Q: The target is a MarR family transcriptional regulator from Actinomycetes: MEEPMAEDVAAQRERLMEGLRIYGGHYTELSRRFAAWLGLHSTDATALLEIAAAEERGAPLSPARLSERISLSSGATTALLNRLEAGGHIARSREHTDRRVVTLRGGAHIQERADEFFGPLAVRLDVATASYPPELLERFESFVADLNATMDAHLGDLAREEAAGTADGV

The binder is a nanobody, numbered sequentially along its chain, and starts as: QVQLAESGGGLVQPGGSLRLSCSASGGTLSFHRMGWYRQAPGKQRELVASISDVMVVFTNYADSVKGRFTISRDNVEKRVYLEMNNLKPEDTAVYYCNAKRGDEEYWGQGTQVTVSS

Predicted complex (target, then binder):
């Protein structure tokens, strides 16, 4: 048996990256399907998912930050948030000592709806991955963390370039 | 058979901190929802915090603990944690770990948290 060559390792990395891209596509489609199952339109669905993602990262969005992120006016954002809150999908929270600070979080009912929709998938994924050794999973966690940190750094660079170009061009 | 075990309870002064941990054993499958409930003497069991985590992560906190308590999850070790800061006498209760997998729900035996001078 020939030992793997440098080209074999490079090919393996390319397959892994392709798999992660395909996984990302499935994640996006399942998230969209969840929102559609809740009865949400594309913009409302996008907003819900942005709110959820920000909460997961420990940096919940304000309405102003959400407005910027989904490119809606403040009025359109308010109307959207009212619809999402009326449906029980989100909640406005005043967790700061300054009660005028509003952050956006998933609503109490959304958790049960997510459990209902994703619960069967969670079981299937758990079964599919049950035989993987913990050491391998730990190494994969480190690999994914490195990729995310690299992409975050690159996105930061792009944002700085965009801001500098805007300031210069004005 | 799945069993949940809580740890980290105890006696603490008001304003103090505790970290509860819950581990699951006896099964090979993950839980899509884990959380903490509490029950004070003579009261109904109430939700403290829960986290659901498959494709989109959602957390839920009781109003009385928002800003003071933080739930987190380690799916590799099948553990859930509750960081409790700025504890108050009204937080005194037995705290129970809860976990869900599909239609199945599991409970721990509970750990006592007492906040007293």
């Amino acid at each position: 048996m020939e030992e793997p060559m440098a080209e074999d390792v490079a090919a393996q990395r390319e397959r892994l990256m392709e798999g992660l891209r395909i996984y990302g596509g499935h994640y996006t489609e399942l998230s969209r399907r969840f929102a559609a199952w809740l009865g949400l339109h594309s913009t409302d669905a996008t907003a819900l998912l942005e709110i959820a993602a920000a909460e997961e990262r420990g940096a919940p969005l304000s309405p102003a930050r959400l407005s910027e992120r989904i490119s809606l006016s403040s009025g359109a954002t308010t109307a959207l948030l009212n619809r999402l809150e009326a449906g029980g999908h989100i909640a406005r929270s005043r967790e700061h000592t300054d009660r005028r600070v509003v952050t956006l979080r998933g609503g109490a009912h959304i958790q049960e709806r997510a459990d209902e929709f994703f619960g069967p998938l969670a079981v299937r994924l758990d079964v599919a991955t049950a035989s993987y050794p913990p050491e391998l999973l730990e190494r994969f966690e480190s690999f994914v963390a490195d990729l995310n940190a690299t992409m975050d750094a690159h996105l930061g660079d792009l944002a700085r370039e965009e801001a500098a170009g805007t300031a210069d061009g004005v | 058979q799945v069993q949940l075990a809580e740890s980290g309870g105890g006696l603490v002064q008001p304003g103090g901190s505790l970290r509860l941990s819950c581990s699951a054993s006896g099964g090979t499958l993950s839980f899509h929802r884990m959380g903490w409930y509490r029950q004070a003497p003579g009261k109904q069991r109430e939700l403290v915090a829960s986290i659901s985590d498959v494709m989109v992560v959602f957390t839920n906190y009781a109003d009385s603990v928002k800003g003071r308590f933080t739930i987190s999850r380690d799916n590799v070790e099948k553990r859930v944690y509750l960081e409790m800061n700025n504890l108050k006498p009204e937080d005194t209760a037995v705290y129970y770990c809860n976990a869900k997998r599909g239609d199945e729900e599991y409970w721990g035996q509970g750990t006592q948290v007492t906040v007293s001078s």

How does it sit?

A: Mostly against the target's helices. In CDR2, M55 and F58 fill largely hydrophobic patches, while S52 and CDR1's R33 engage the target's Q111 and D115. All structures and changes in binding here are predictions, not measurements. Each candidate is compared with the reference, the leading design so far.

Q: The first candidate is S30E + R33K + S52T. S30 hydrogen-bonds to the target's D126, R33 and S52 to its Q111, and both also engage its D115. What happens?

A: Binding is predicted to diminish, and no reliable pose emerges. Three polar contacts change together, so none can be singled out.

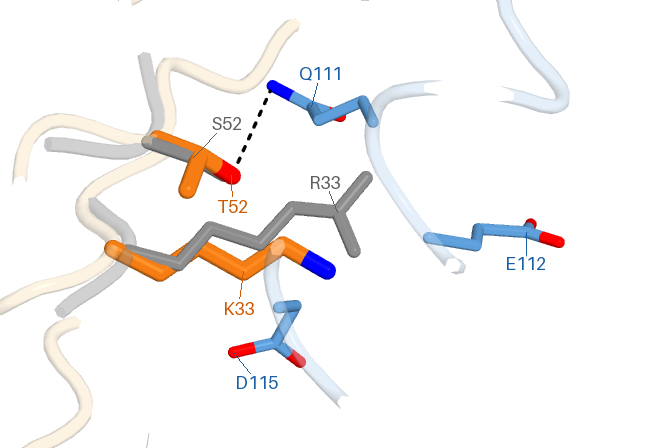
R33K and S52T near the target's Q111, E112 and D115, with old side chains gray, new ones orange and target residues blue. Only one of the repeated predictions is pictured each time, with dashes for its possible hydrogen bonds; only those that persist from model to model count as bonds in the text.

Q: What about R33Q + I51S? R33 forms a salt bridge with the target's D115, and I51, in CDR2, only grazes its Q111.

A: This candidate is less likely to bind, by the model, and its placement is uncertain. Glutamine cannot keep the salt bridge, though I51S may also contribute.

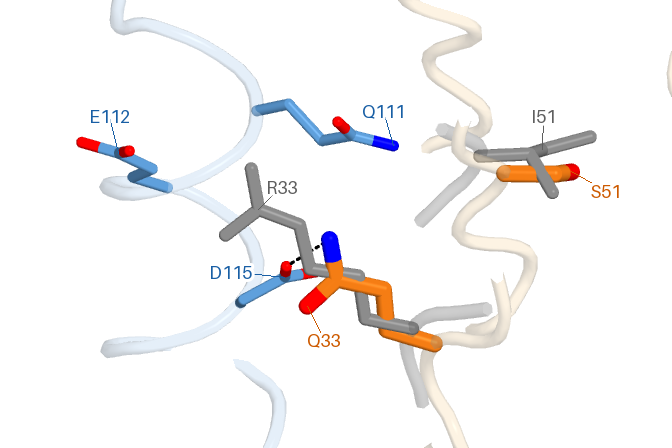
R33Q and I51S near the target's Q111, E112 and D115.

Q: And S52A alone, where serine hydrogen-bonds to the target's Q111 and D115?

A: It is predicted to be harmful, with no dependable pose. Alanine lacks only the hydroxyl, which suggests those hydrogen bonds matter.

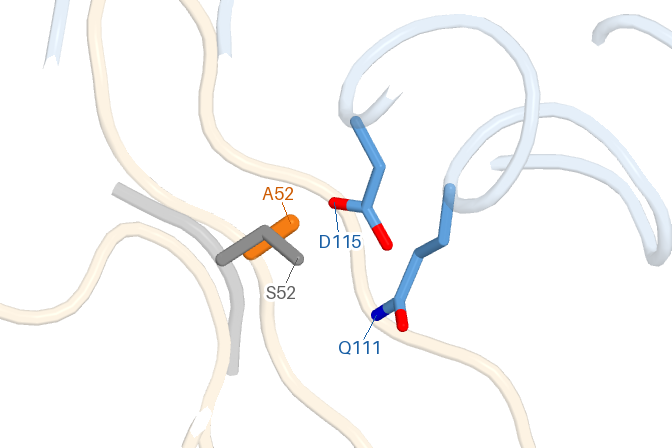
S52A beside the target's Q111 and D115.

Q: F58L replaces a ring lying against the target's F34, A52, I110, Q111 and A114. How does it fare?

A: It is predicted to boost binding and becomes the reference. Leucine keeps the backbone hydrogen bond to the target's Q111 and still meets its A52, but touches less overall, so the contacts do not explain the gain.

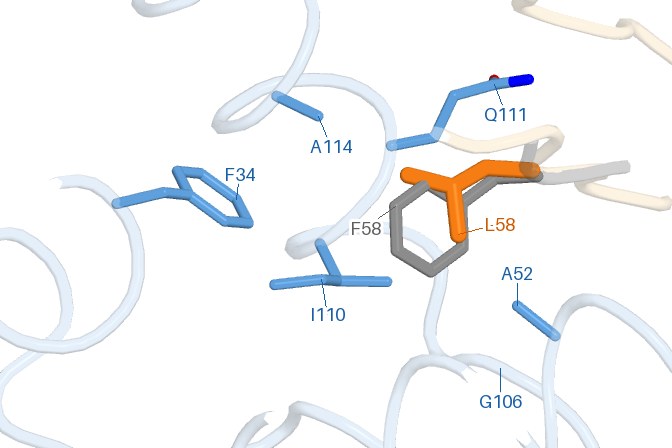
F58L among the target's F34, A52, I110, Q111 and A114.

Q: Next door is T59I. In this reference, T59 just brushes the target's E55 and Q111.

A: Predicted binding is about the same, so it is not kept. Isoleucine rests against the target's E55, while V56 gains contact with its F118 and L58 with its I110, to no evident benefit.

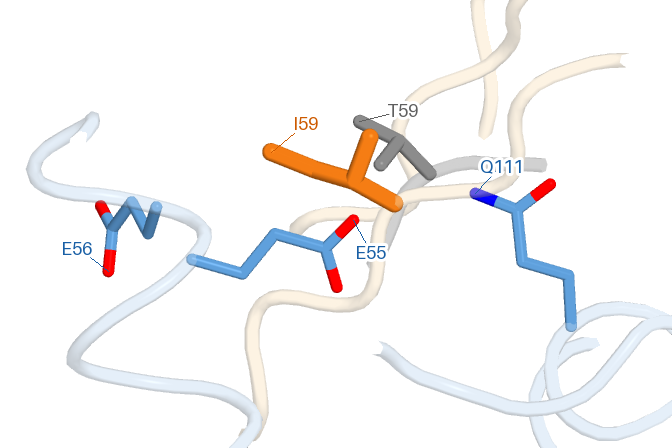
T59I near the target's E55, E56 and Q111.

Q: What does R33E do to the position that pairs with the target's D115?

A: It is predicted to diminish binding greatly, leaving no trustworthy pose. Glutamate probably turns attraction into repulsion from the target's D115 and nearby E112.

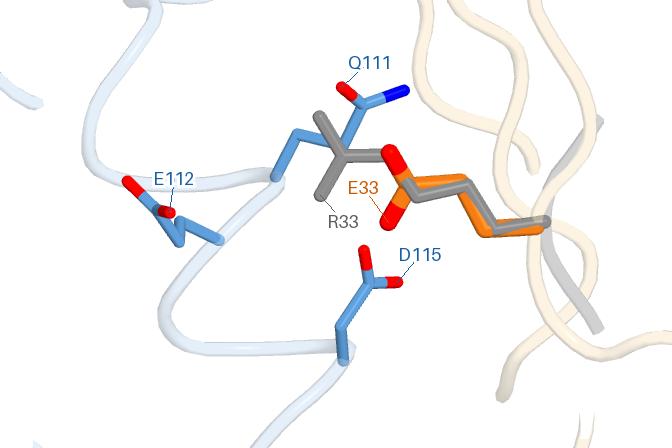
R33E, overlaid on the earlier design's pose, near the target's Q111, E112 and D115.

Q: In CDR1, H32 lies along the target's D115, G119 and A122. What of H32N?

A: The candidate is far less likely to bind, by the model, and has no settled placement. Small glycine and alanine leave a shallow stretch of helix that a flat ring may cover better than asparagine can.

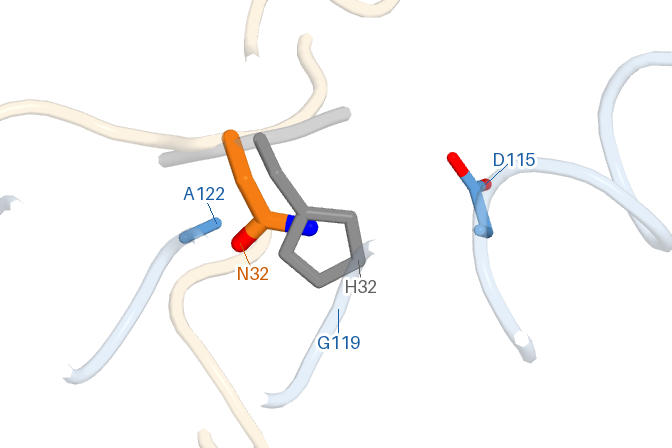
H32N beside the target's D115, G119 and A122.

Q: Consider V56H + V57T + L58F. V56 touches the target's L49, V57 its E56, and L58 its A52 and Q111.

A: Together they are predicted to be helpful, giving a new reference. H56 hydrogen-bonds to the target's Y27 and S31 and nestles against its Y27 and F118. T57 stays against the target's E56, and F58 again reaches its I110 and A114. Histidine's mix of ring and polar atoms plausibly suits this site, but its share is not isolated.

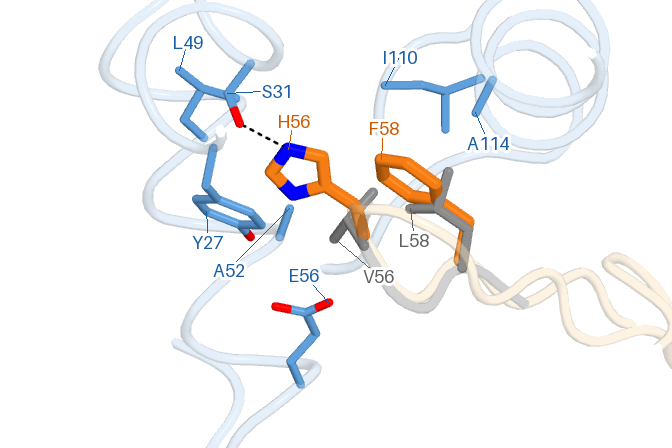
L58F and V56H among the target's Y27, S31, L49, A52, I110 and A114.

Q: Now L29I + H56V + T57V. L29, in CDR1, contacts the target's D126, H56 bonds to its Y27 and S31, and T57 meets its E56.

A: Binding is predicted to diminish, so the reference stands. I29 makes no consistent contact. V56 touches the target's L49 and F118, V57 its E56, and F58 gains its L48. Losing histidine's hydrogen bonds is a likely cause, although the other substitutions may matter.

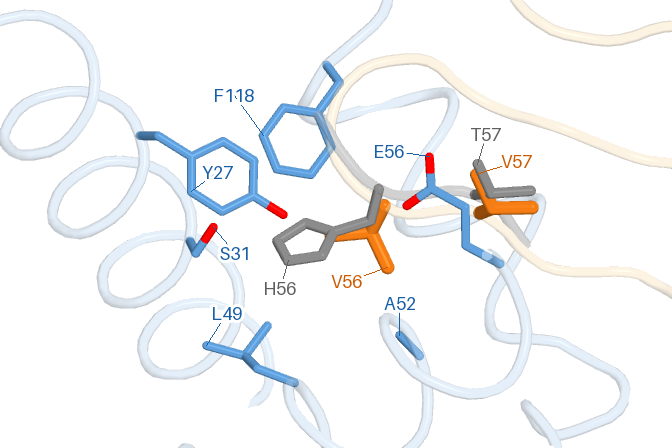
H56V and T57V near the target's Y27, S31, L49, E56 and F118.

Q: V54, in CDR2, sits against the target's F118 and A122. What does V54I bring?

A: It is predicted to be harmless, but is not carried forward. Isoleucine meets the same residues, while S30 loses its hydrogen bond to the target's D126 and H32 its contact with A122. The extra carbon seems tolerated without adding anything.

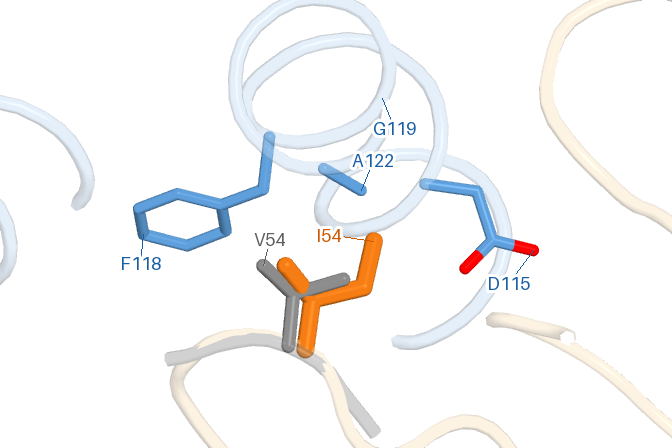
V54I beside the target's F118, G119 and A122.

Q: And S52K, replacing the serine bonded to the target's Q111 and D115?

A: It is predicted to be very harmful, and no credible pose remains. Lysine might seem to suit an aspartate neighbor, but it is probably too long. Together with the alanine result, this suggests the site needs something both small and polar.

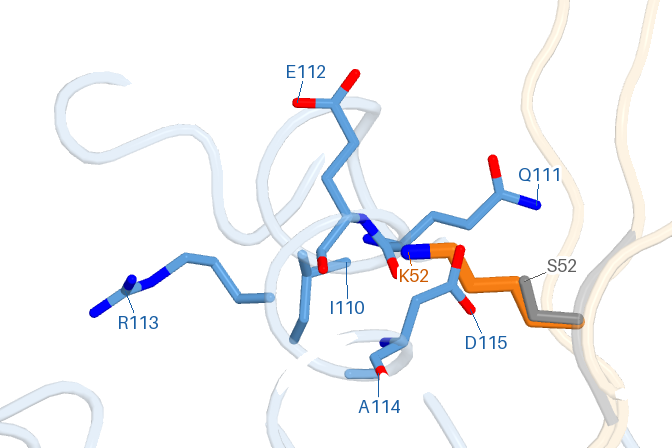
S52K, overlaid on the earlier design's pose, near the target's Q111, A114 and D115.

Q: How about V54I + H56K + G102N? V54 touches the target's F118 and A122, H56 bonds to its Y27 and S31, and G102, in CDR3, skims its V123.

A: This candidate is much less likely to bind, by the model, and its position is unresolved. V54I alone is neutral, so suspicion falls on the others. Lysine may put a charge in largely hydrophobic surroundings, or asparagine may constrain CDR3.

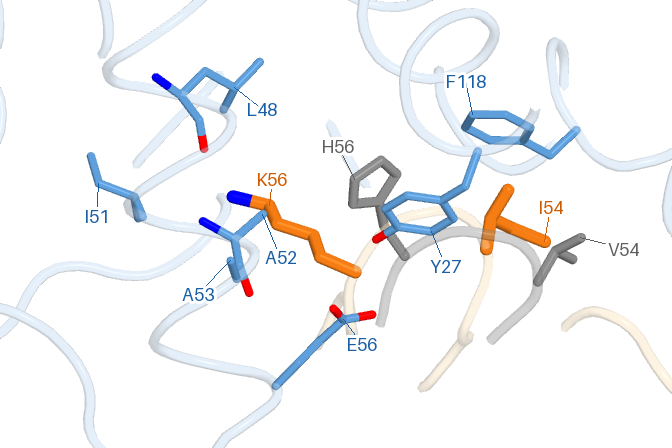
H56K and V54I, overlaid on the earlier design's pose, near the target's Y27, L48, A52, E56 and F118.

Q: I51Q changes a residue that scarcely reaches the target's Q111. What follows?

A: It is predicted to boost binding and joins the reference. Glutamine makes the same marginal contact, so the interface offers no explanation.

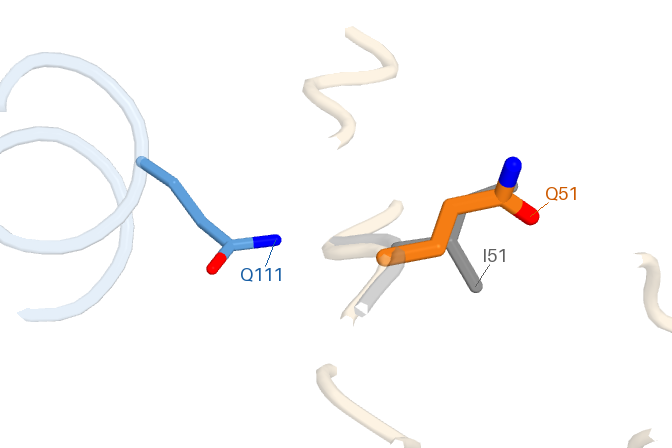
I51Q near the target's Q111.

Q: M55 sits among the target's Y27, L30, F118 and L121, with a backbone hydrogen bond to Y27. What about M55Y?

A: Predicted binding diminishes sharply. Tyrosine keeps the target's Y27 and F118 and hydrogen-bonds to its S31, but loses L30, L121 and the backbone bond. H56 also loses its bond to the target's S31, S52 its bond to Q111, and H32 its contact with A122. A rigid ring apparently cannot follow flexible methionine into this pocket, and unsettles its neighbors.

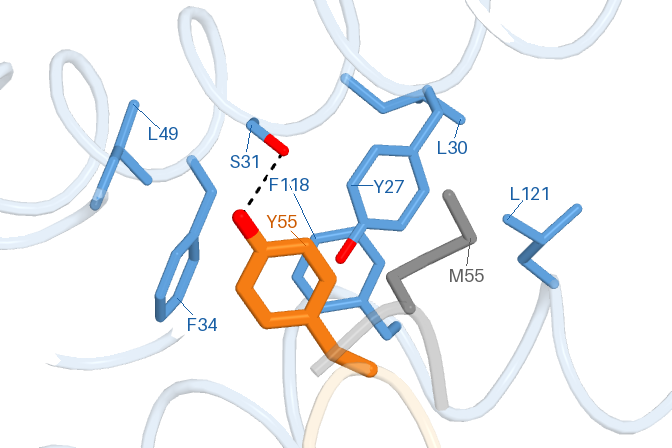
M55Y among the target's Y27, L30, S31, F118 and L121.

Q: What does L29I do alone? L29 now only brushes the target's D126.

A: The model sees little change in binding, and the reference stays. Isoleucine is just as peripheral. This suggests that the earlier loss with L29I + H56V + T57V comes mainly from positions 56 and 57.

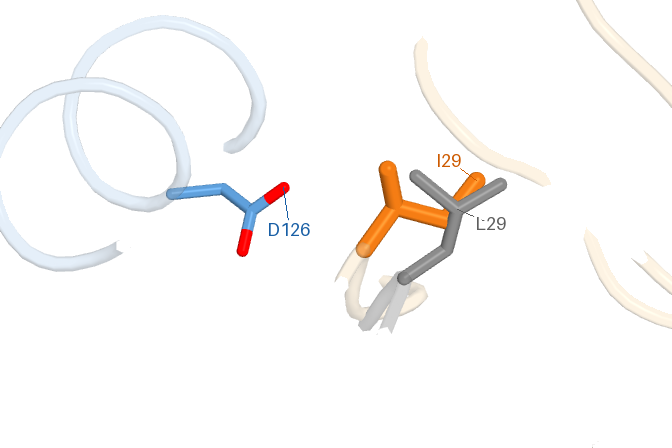
L29I near the target's D126.

Q: And L29I + T59I? L29 grazes the target's D126, and T59 its Q111.

A: The pair is predicted to be helpful, and both are kept. I29 stays marginal, while I59 lies against the target's E55. R33 gains close contact with the target's Q111, H56 with L49 and F58 with L48, though H32 eases away from G119 and R33 from D115, keeping its salt bridge. A subtle reseating may explain the gain. Each substitution is neutral alone, T59I in an earlier reference, so neither earns sole credit.

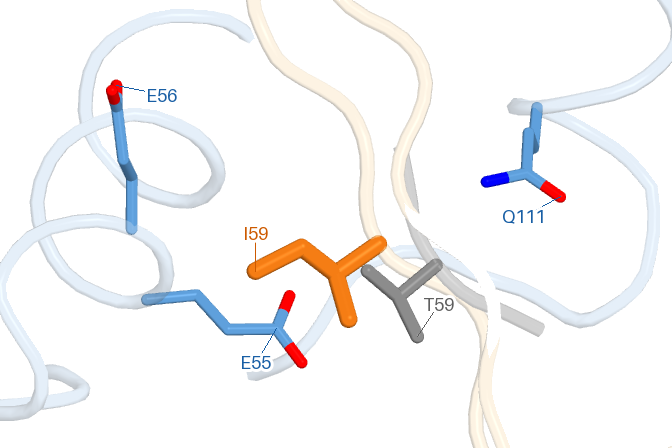
T59I near the target's E55, E56 and Q111.

Q: Which design comes out best overall?

A: That last one, carrying L29I + I51Q + V56H + V57T + T59I. It is far more likely to bind than the start, by the model, and its interface is predicted with confidence.

Its sequence is: QVQLAESGGGLVQPGGSLRLSCSASGGTISFHRMGWYRQAPGKQRELVASQSDVMHTFINYADSVKGRFTISRDNVEKRVYLEMNNLKPEDTAVYYCNAKRGDEEYWGQGTQVTVSS

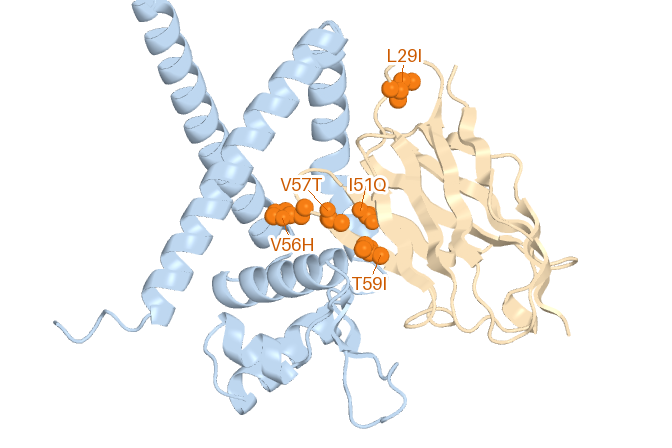
The final complex, with the target pale blue, the binder pale orange and side chains that differ from the start as orange spheres.

Q: So what does this target want from a binder?

A: The predictions favor arginine at binder position 33 and serine at 52, facing the target's Q111 and D115, with histidine at 32 along the same helix. They favor methionine at 55 in the pocket formed by the target's Y27, L30, F118 and L121, flanked by valine or isoleucine at 54 and a hydrophobic residue at 58, where leucine and phenylalanine each appear in improved designs.

H56 and T57 are favored as a pair, finally hydrogen-bonding to the target's Y27, S31 and E56. Q51 helps for unclear reasons, and I29 and I59 help together.

The predictions argue against an acid at 33, removing the hydroxyl or adding a long chain at 52, asparagine at 32 and tyrosine at 55. Lysine at 56 is suspect too, though it appears only in combination.